# Refining a nanobody against a Parvarchaeum TFAR19-related protein

The target is the DNA-binding TFAR19-related protein from Parvarchaeum.

Target sequence: MEYGTNDIESLEQKKQLQKMRQEVLTKFLTKEARERLGNIKYGHPELADEVENMLIQSALTGRLKTIIDDKKLKELLQAISQPKKEQKIKFEDK

Starting nanobody: QVKLEESGGGLVQAGGSLRLSCAASERISGNGILAWFRQAPGAEREFVAVIFLSLELTYYADSVKGRFTISRDNAKVTVYLQMNNLKREDTAVYFCAVNEKIRRARRLENYQYWGQGTQVTVSS

In silico complex, binder last:
């Protein structure tokens, strides 16, 4: 059965894709921005993945021309987040 | 004051494609965002896609991800929404909207300027 061979080939393709994605993120994010994105991945992995995908798509199409610093990354995260916790909750308002 | 005009709507069969245009009366600030929203009959206006103008980054609602693509011309006065593999649930009036600053993209109140809308109807 070639089940194990198909799994190995799929894993190698995923590793190559992940390596390319990390190279792009390292090239277009400052160290502080990468650290923030990494921290967000633990608490909000879907949001972090969306930002990574946005950056990678723009970079691969040649549209991303600048390095994104931590301030700009924060603006992007706030702009695309759906913060149910930022809705007013009576308990938080005292 | 920026005026926005959508075009490119119409009747299309399910599985088909349309490209919408949003023409601005003047160059839009590079620090802002331009978004597409849509409103189906009897529904509230909902977010479809946004482009972060200075960054050339795009973001999509889950319902259209992989099917719709937002882009913009070199003169930076027209933004496009390429809609592929259209479904009956994509039937709506489509609006473009602009804010001169990056704000929460899904919030209607964050957009200063709105077009009048263009109808997209997807038949079976």
């Amino acid at each position: 059965m070639e089940y194990g061979t198909n799994d190995i080939e799929s894993l190698e393709q995923k590793k190559q894709l992940q390596k390319m994605r990390q190279e792009v993120l390292t090239k277009f994010l400052t160290k502080e921005a990468r650290e923030r994105l990494g921290n967000i991945k633990y608490g909000h992995p879907e949001l972090a993945d969306e930002v990574e995908n946005m950056l990678i798509q723009s970079a691969l199409t040649g549209r991303l021309k600048t390095i994104i610093d931590d301030k700009k990354l924060k603006e992007l995260l706030q702009a695309i987040s759906q913060p149910k916790k930022e809705q007013k909750i009576k308990f938080e308002d005292k | 004051q920026v005026k926005l005009e959508e075009s490119g709507g119409g009747l299309v069969q399910a599985g088909g494609s349309l490209r919408l245009s949003c023409a601005a009366s003047e160059r839009i600030s590079g620090n802002g965002i331009l978004a597409w929203f849509r409103q189906a009959p009897g529904a509230e206006r909902e977010f479809v896609a946004v482009i972060f103008l200075s960054l050339e980054l795009t973001y999509y609602a889950d319902s259209v991800k992989g099917r719709f693509t937002i882009s913009r011309d070199n003169a930076k006065v027209t933004v496009y929404l390429q809609m592929n593999n259209l479904k009956r649930e994509d039937t709506a009036v489509y609006f473009c909207a602009v804010n001169e600053k990056i704000r929460r993209a899904r919030r209607l109140e964050n957009y200063q300027y709105w077009g009048q809308g263009t109808q997209v109807t997807v038949s079976s």

Every structure and binding effect described here is a computed prediction, and none has been measured.

## CDR2 contacts and the flanks of CDR3

The first trial makes the substitution L57V in the binder's CDR2 (residues are numbered sequentially along each chain). L57 rests against the target's helical residues M54, L55 and L76. Against the target, L57V is predicted to make for a far worse binder, so the starting design remains the incumbent, the best design so far. The variant has no reliable pose from which to read contacts. Valine is a carbon shorter than leucine and branches closer to the backbone, so it probably fits this hydrophobic patch poorly.

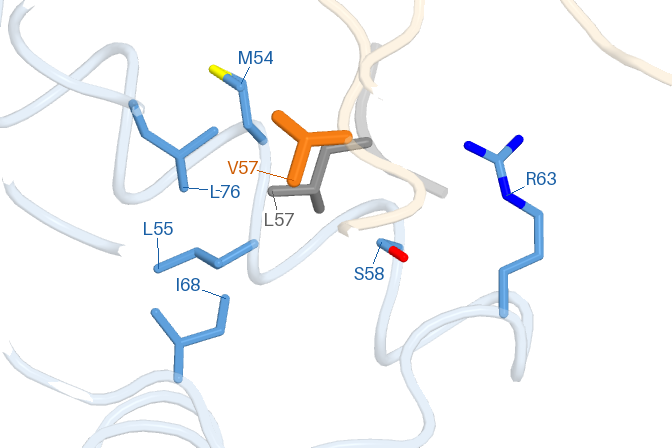
L57V is laid onto the earlier design's pose, with the old side chain gray, the new one orange and target residues M54, L55, S58, R63, I68 and L76 blue. The close-ups each come from a single predicted structure, whose polar contacts are dashed; the discussion ignores those that don't recur across predictions.

The next trial reverses two charges in CDR3 with K101E and R107E. Neither original residue keeps up a contact with the target. The variant is predicted to perform far better than the incumbent, and both substitutions are carried forward. E101 still has no lasting partner and E107 only grazes target P83, so direct contacts do not explain the gain. One possibility is that a less positive CDR3 sits more comfortably near the target's lysine-rich C-terminal region, though the share of each substitution is unknown.

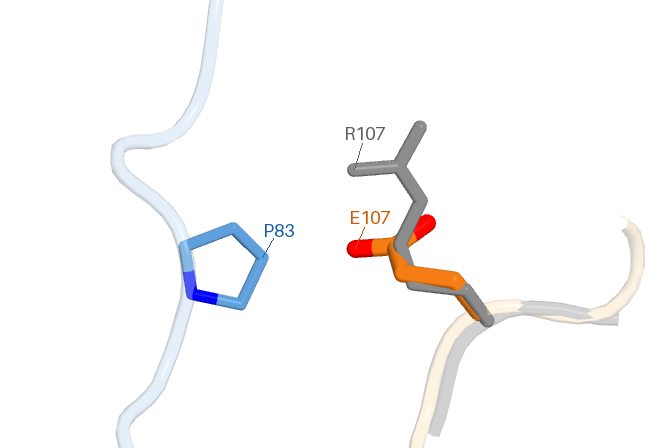
The binder's R107E is shown with target P83.

S54D and Y59H are then tried together in CDR2. Binder S54 has no consistent contact, while Y59 lies against target E50, M54 and I80. The binder with this pair is expected to bind more avidly than the incumbent, and it takes over. H59 keeps the tyrosine's neighbors and adds a hydrogen bond to target E50, while D54 brushes target T66. Binder R106 loses a hydrogen bond to the backbone of target I80. Histidine plausibly suits a spot where a carboxylate borders hydrophobic surface, but D54 may also contribute.

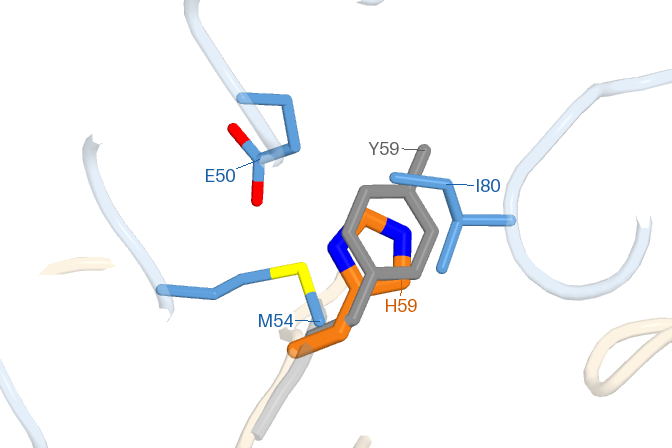
The binder's Y59H is shown with target E50, M54 and I80.

## CDR3 and the hydrophobic patch

The following trial makes I102L in CDR3, where the isoleucine leans on target E75. Computed scoring places it far below the incumbent, and I102 stays. L102 still meets E75 and also reaches target A79, so the contacts offer no clear reason for the drop. Isoleucine's branch near the backbone may help to shape the loop. Touching more of the target does not by itself improve a design.

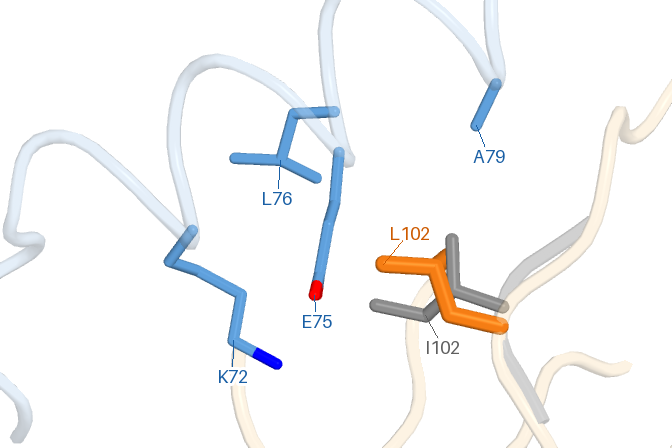
The binder's I102L is shown with target K72, E75, L76 and A79.

Farther along CDR3, A105K is paired with R106S. Binder A105 forms a backbone-to-backbone hydrogen bond with target A79, and R106 lightly touches target Q82. The pair makes for a far worse predicted binder and is dropped. No dependable bound arrangement emerges. A long, charged lysine may be hard to accommodate where the two backbones meet, though removing the arginine could matter as well.

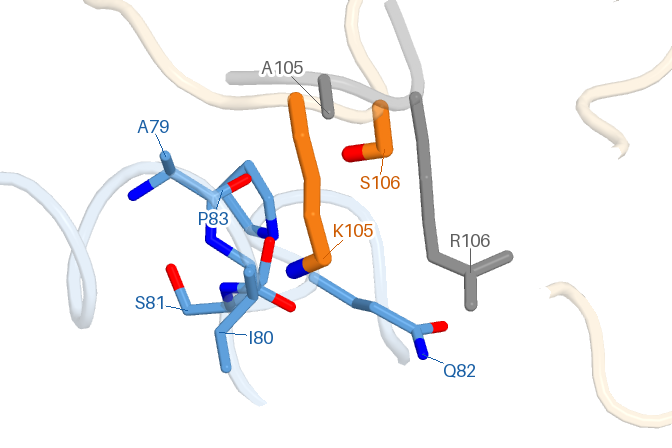
The binder's A105K and R106S are laid onto the earlier design's pose beside target A79, I80, S81, Q82 and P83.

L57I revisits the CDR2 leucine that sits against target M54, L55 and L76. In the prediction, this variant performs far worse than the incumbent, so L57 is retained. The variant cannot be placed on the target with confidence. Isoleucine matches leucine in size and is similarly hydrophobic, but it branches at the beta carbon as valine does. The two trials at this position together suggest that the patch needs leucine's shape, with its fork farther from the backbone.

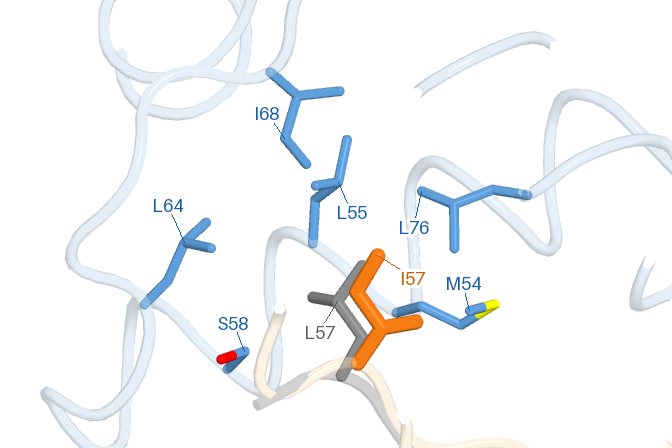
The binder's L57I is laid onto the earlier design's pose among target M54, L55, S58, L64, I68 and L76.

Another trial replaces two CDR3 arginines through R104K and R106N. R104 hydrogen-bonds to target S81, and R106 skims target Q82. This binder is expected to bind far less avidly than the incumbent and is set aside. The pose shifts, leaving K104 in only faint contact with target Q78, A79 and S81, and N106 with Q82. Binder H59 also comes away from target M54. Lysine preserves the charge but lacks arginine's broad hydrogen-bonding group, which may account for part of the pair's cost.

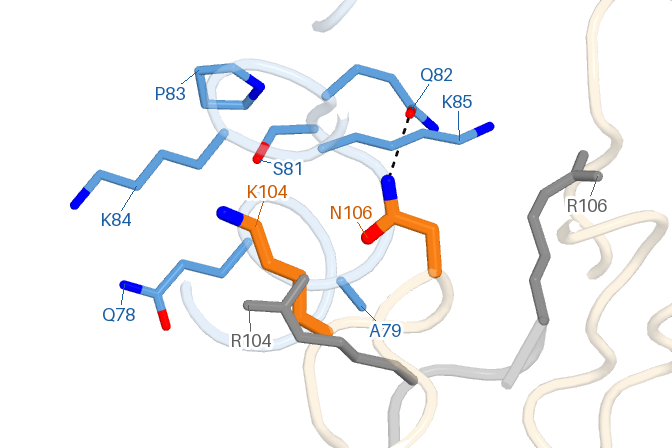
The binder's R104K and R106N are shown with target Q78, A79, S81, Q82, P83, K84 and K85.

## Along CDR2 and across to the CDR3 arginines

L55Q and R104Y change both loops at once. The binder's L55 nestles against target K72 and L76, while R104 bonds to target S81. Scoring of the modelled pair places it below the incumbent, and neither substitution is kept. Q55 hydrogen-bonds to target T66 and stays against K72 but leaves L76. Y104 trades the S81 bond for one to target Q78, and lies against Q78 and P83. Meanwhile, binder E56 loses its backbone hydrogen bond to target S58 and its contact with target R63. The new polar bonds apparently do not repay what is given up.

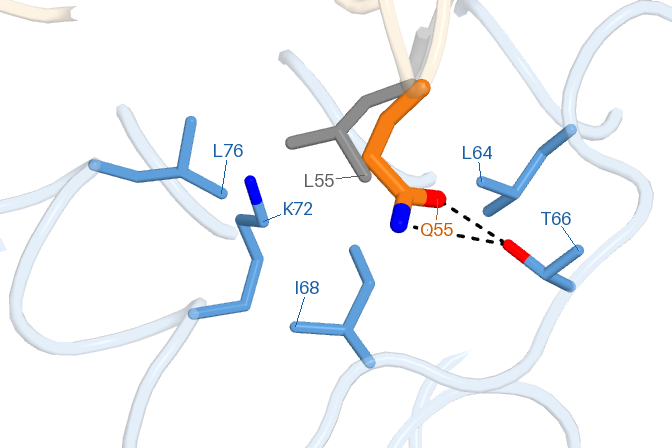
The binder's L55Q is shown with target L64, T66, I68, K72 and L76.

T58S removes a single methyl group from a CDR2 residue that only grazes target M54 and Q57. Against the target, it is predicted to make for a better binder, and this variant becomes the incumbent. The binder's new S58 has equally light contacts, now with target E50 and M54. These do not explain the improvement, which might come from a subtle adjustment of the backbone between binder L57 and H59.

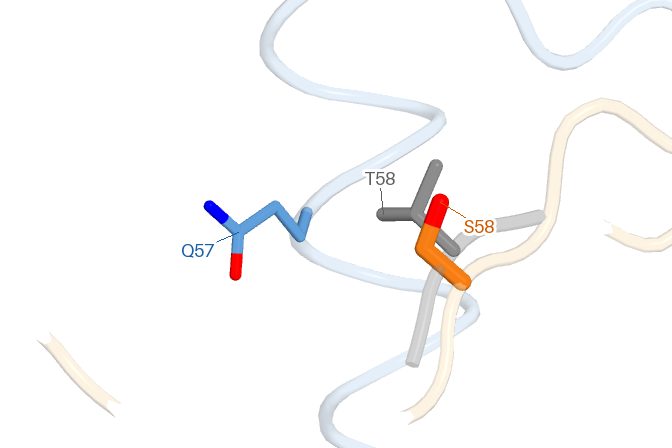
The binder's T58S is shown with target Q57.

The next trial combines S58L with R104L. Binder S58 brushes target E50 and M54, and R104 holds its hydrogen bond to target S81. As modelled, the variant performs worse than the incumbent and is not carried forward. L58 makes glancing contact with target M54 and R63, while L104 settles on target A79. A leucine side chain cannot hydrogen-bond, so losing the link to S81 is a plausible cause, although the effect of S58L cannot be separated out.

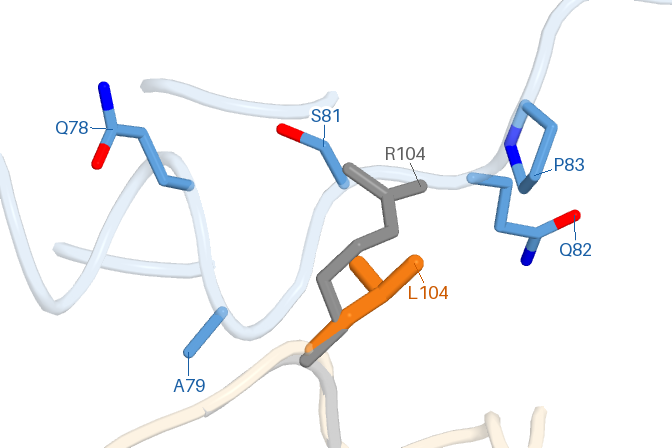
The binder's R104L is shown with target Q78, A79, S81, Q82 and P83.

F52M is tried alongside H59Y, which restores the starting tyrosine. Binder F52 spans target M54, L76, A79 and I80, and H59 lies against target E50, M54 and I80 while hydrogen-bonding to E50. By prediction, this binder should bind far less avidly than the incumbent, which stands. M52 retains only L76 and A79, and Y59 loses both M54 and the hydrogen bond. Binder L55 also parts from target L76, and binder E56 loses its backbone bond to target S58. A flexible methionine may be a poor stand-in for a broad, rigid ring, and the reversion could add to the loosening of CDR2.

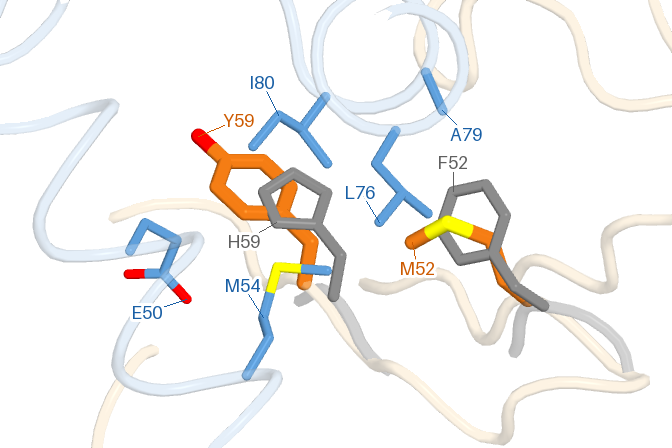
The binder's F52M and H59Y are shown with target E50, M54, L76, A79 and I80.

S58I and R103L alter two marginal binder residues: S58 just reaches target E50 and M54, and R103 just reaches target A79. Computed scoring places the pair about level with the incumbent, which is kept. I58 grazes M54 and L103 grazes A79. Both positions probably have some freedom because they engage the target so little, unless the two effects cancel. The result also cautions against reading T58S as a simple preference for small residues.

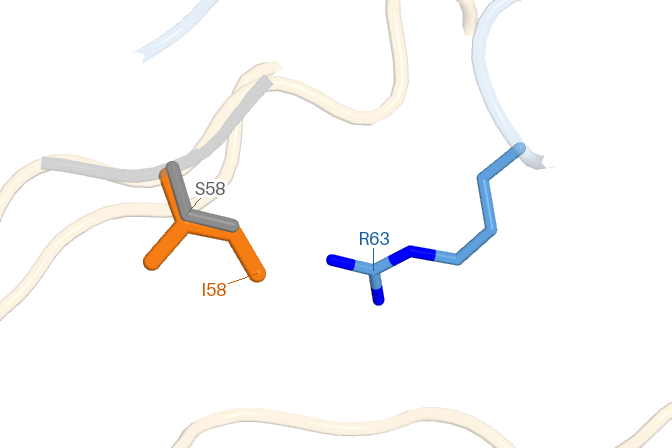
The binder's S58I is shown with target R63.

## Backbone bonds and the polar rim

A105L comes with R106K in the following trial. Binder A105 makes its backbone hydrogen bond with target A79, and in this incumbent R106 rests on target Q82. The pair makes for an essentially unchanged binder in the prediction and is not adopted. L105 preserves the backbone bond and packs against target A79 and I80, while binder R104 gains a hydrogen bond to the backbone of target Q78. However, K106 scarcely reaches Q82, binder F52 leaves target I80, and binder H59 leaves target M54. The gains and losses appear to balance.

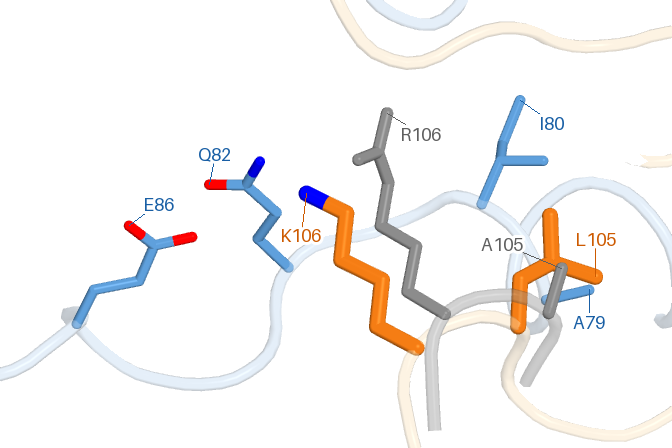
The binder's A105L and R106K are shown with target A79, I80, Q82 and E86.

A105Y, on its own, puts an aromatic ring on the same residue whose backbone pairs with target A79. The variant is predicted to perform far worse than the incumbent, so alanine remains. Y105 lies against target A79 and I80, but the backbone bond is gone. Binder F52 and H59 both lose I80, and the binder's framework K65 loses its salt bridge to target E50, although R106 gains a bond to the backbone of target I80. Tyrosine seems to crowd its neighbors off I80 and disrupt a backbone pairing that leucine can preserve.

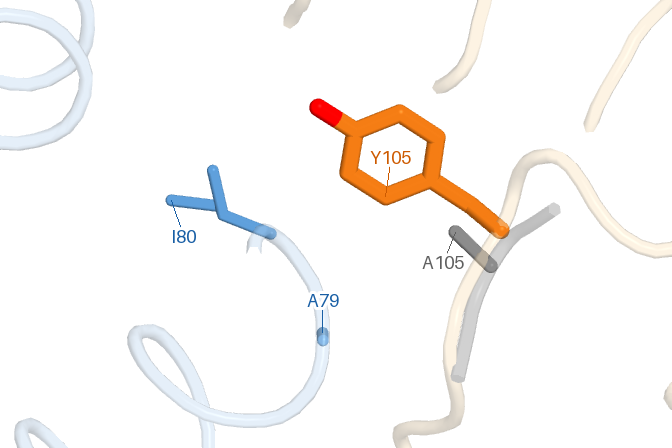
The binder's A105Y is shown with target A79 and I80.

H59F is next combined with I102M. Binder H59 hydrogen-bonds to target E50 and contacts E50, M54 and I80, while I102 sits on target E75. The resulting binder is expected to bind far less avidly than the incumbent and is discarded. F59 keeps the packing without the hydrogen bond, and M102 touches both E75 and target A79. Binder R106 gains bonds to the backbones of target I80 and S81, while binder L55 loses target L76. Either substitution could be responsible, since phenylalanine offers E50 no polar partner and M102 has the same contacts as the unfavorable L102.

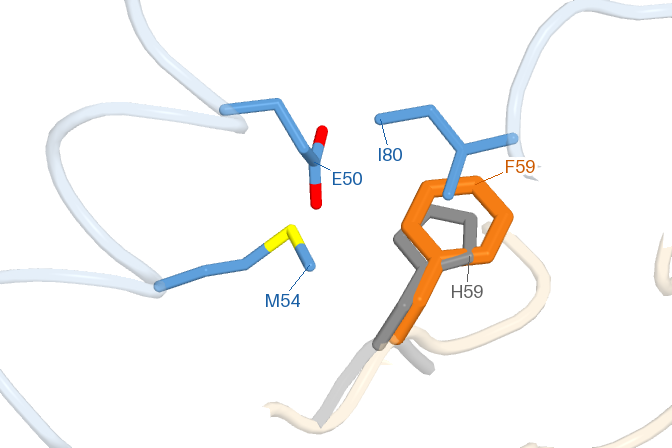
The binder's H59F is shown with target E50, M54 and I80.

E56G is paired with the reversion S58T in CDR2. Binder E56 makes a backbone hydrogen bond to target S58 and lies along target R63, forming a salt bridge with it. The binder's own S58 skims target E50 and M54. Scoring of the modelled variant places it far below the incumbent, and both substitutions are left behind. G56 keeps the backbone bond but loses R63, and T58 lightly touches target M54, S58 and R63. The missing salt bridge and glycine's flexibility probably add to the cost of undoing the favorable T58S.

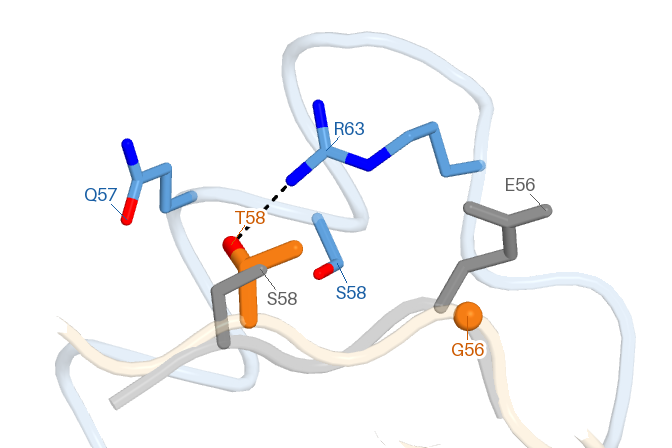
The binder's E56G and S58T are shown with target Q57, S58 and R63.

## The whole interface

The best design overall carries S54D, T58S, Y59H, K101E and R107E. It is predicted to bind far better than the starting nanobody, and its interface is modelled with confidence.

Final sequence: QVKLEESGGGLVQAGGSLRLSCAASERISGNGILAWFRQAPGAEREFVAVIFLDLELSHYADSVKGRFTISRDNAKVTVYLQMNNLKREDTAVYFCAVNEEIRRARELENYQYWGQGTQVTVSS

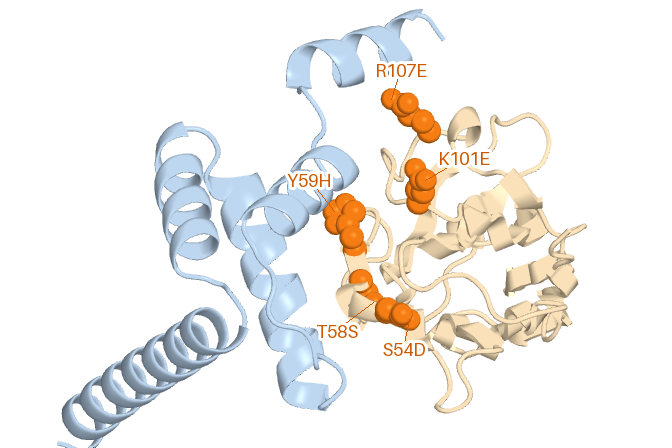
The final complex is shown with the target pale blue, the binder pale orange and the side chains that differ from the start as orange spheres.

The predictions favor a binder that covers the hydrophobic surface around target M54, L55, L76 and I80 with closely fitting CDR2 side chains: phenylalanine at 52, leucine at 55 and, most clearly, leucine at 57. Around that core they favor polar partners, with binder H59 and K65 meeting target E50, and binder E56 meeting target S58 and R63. The binder's framework R72 adds a backbone hydrogen bond to target R63, and serine is preferred to threonine at binder position 58.

In CDR3, the predictions favor isoleucine at 102 against target E75, arginine at 104 bonded to target S81, and a residue at 105, such as alanine, that preserves the backbone bond with target A79. Glutamates at 101 and 107 are favored as a pair despite making little contact. The clearest things to avoid are beta-branched residues at 57, leucine at 102 and tyrosine at 105. Paired substitutions also argue, less directly, against giving up the binder's F52 ring, E56 salt bridge, or H59 and R104 hydrogen bonds.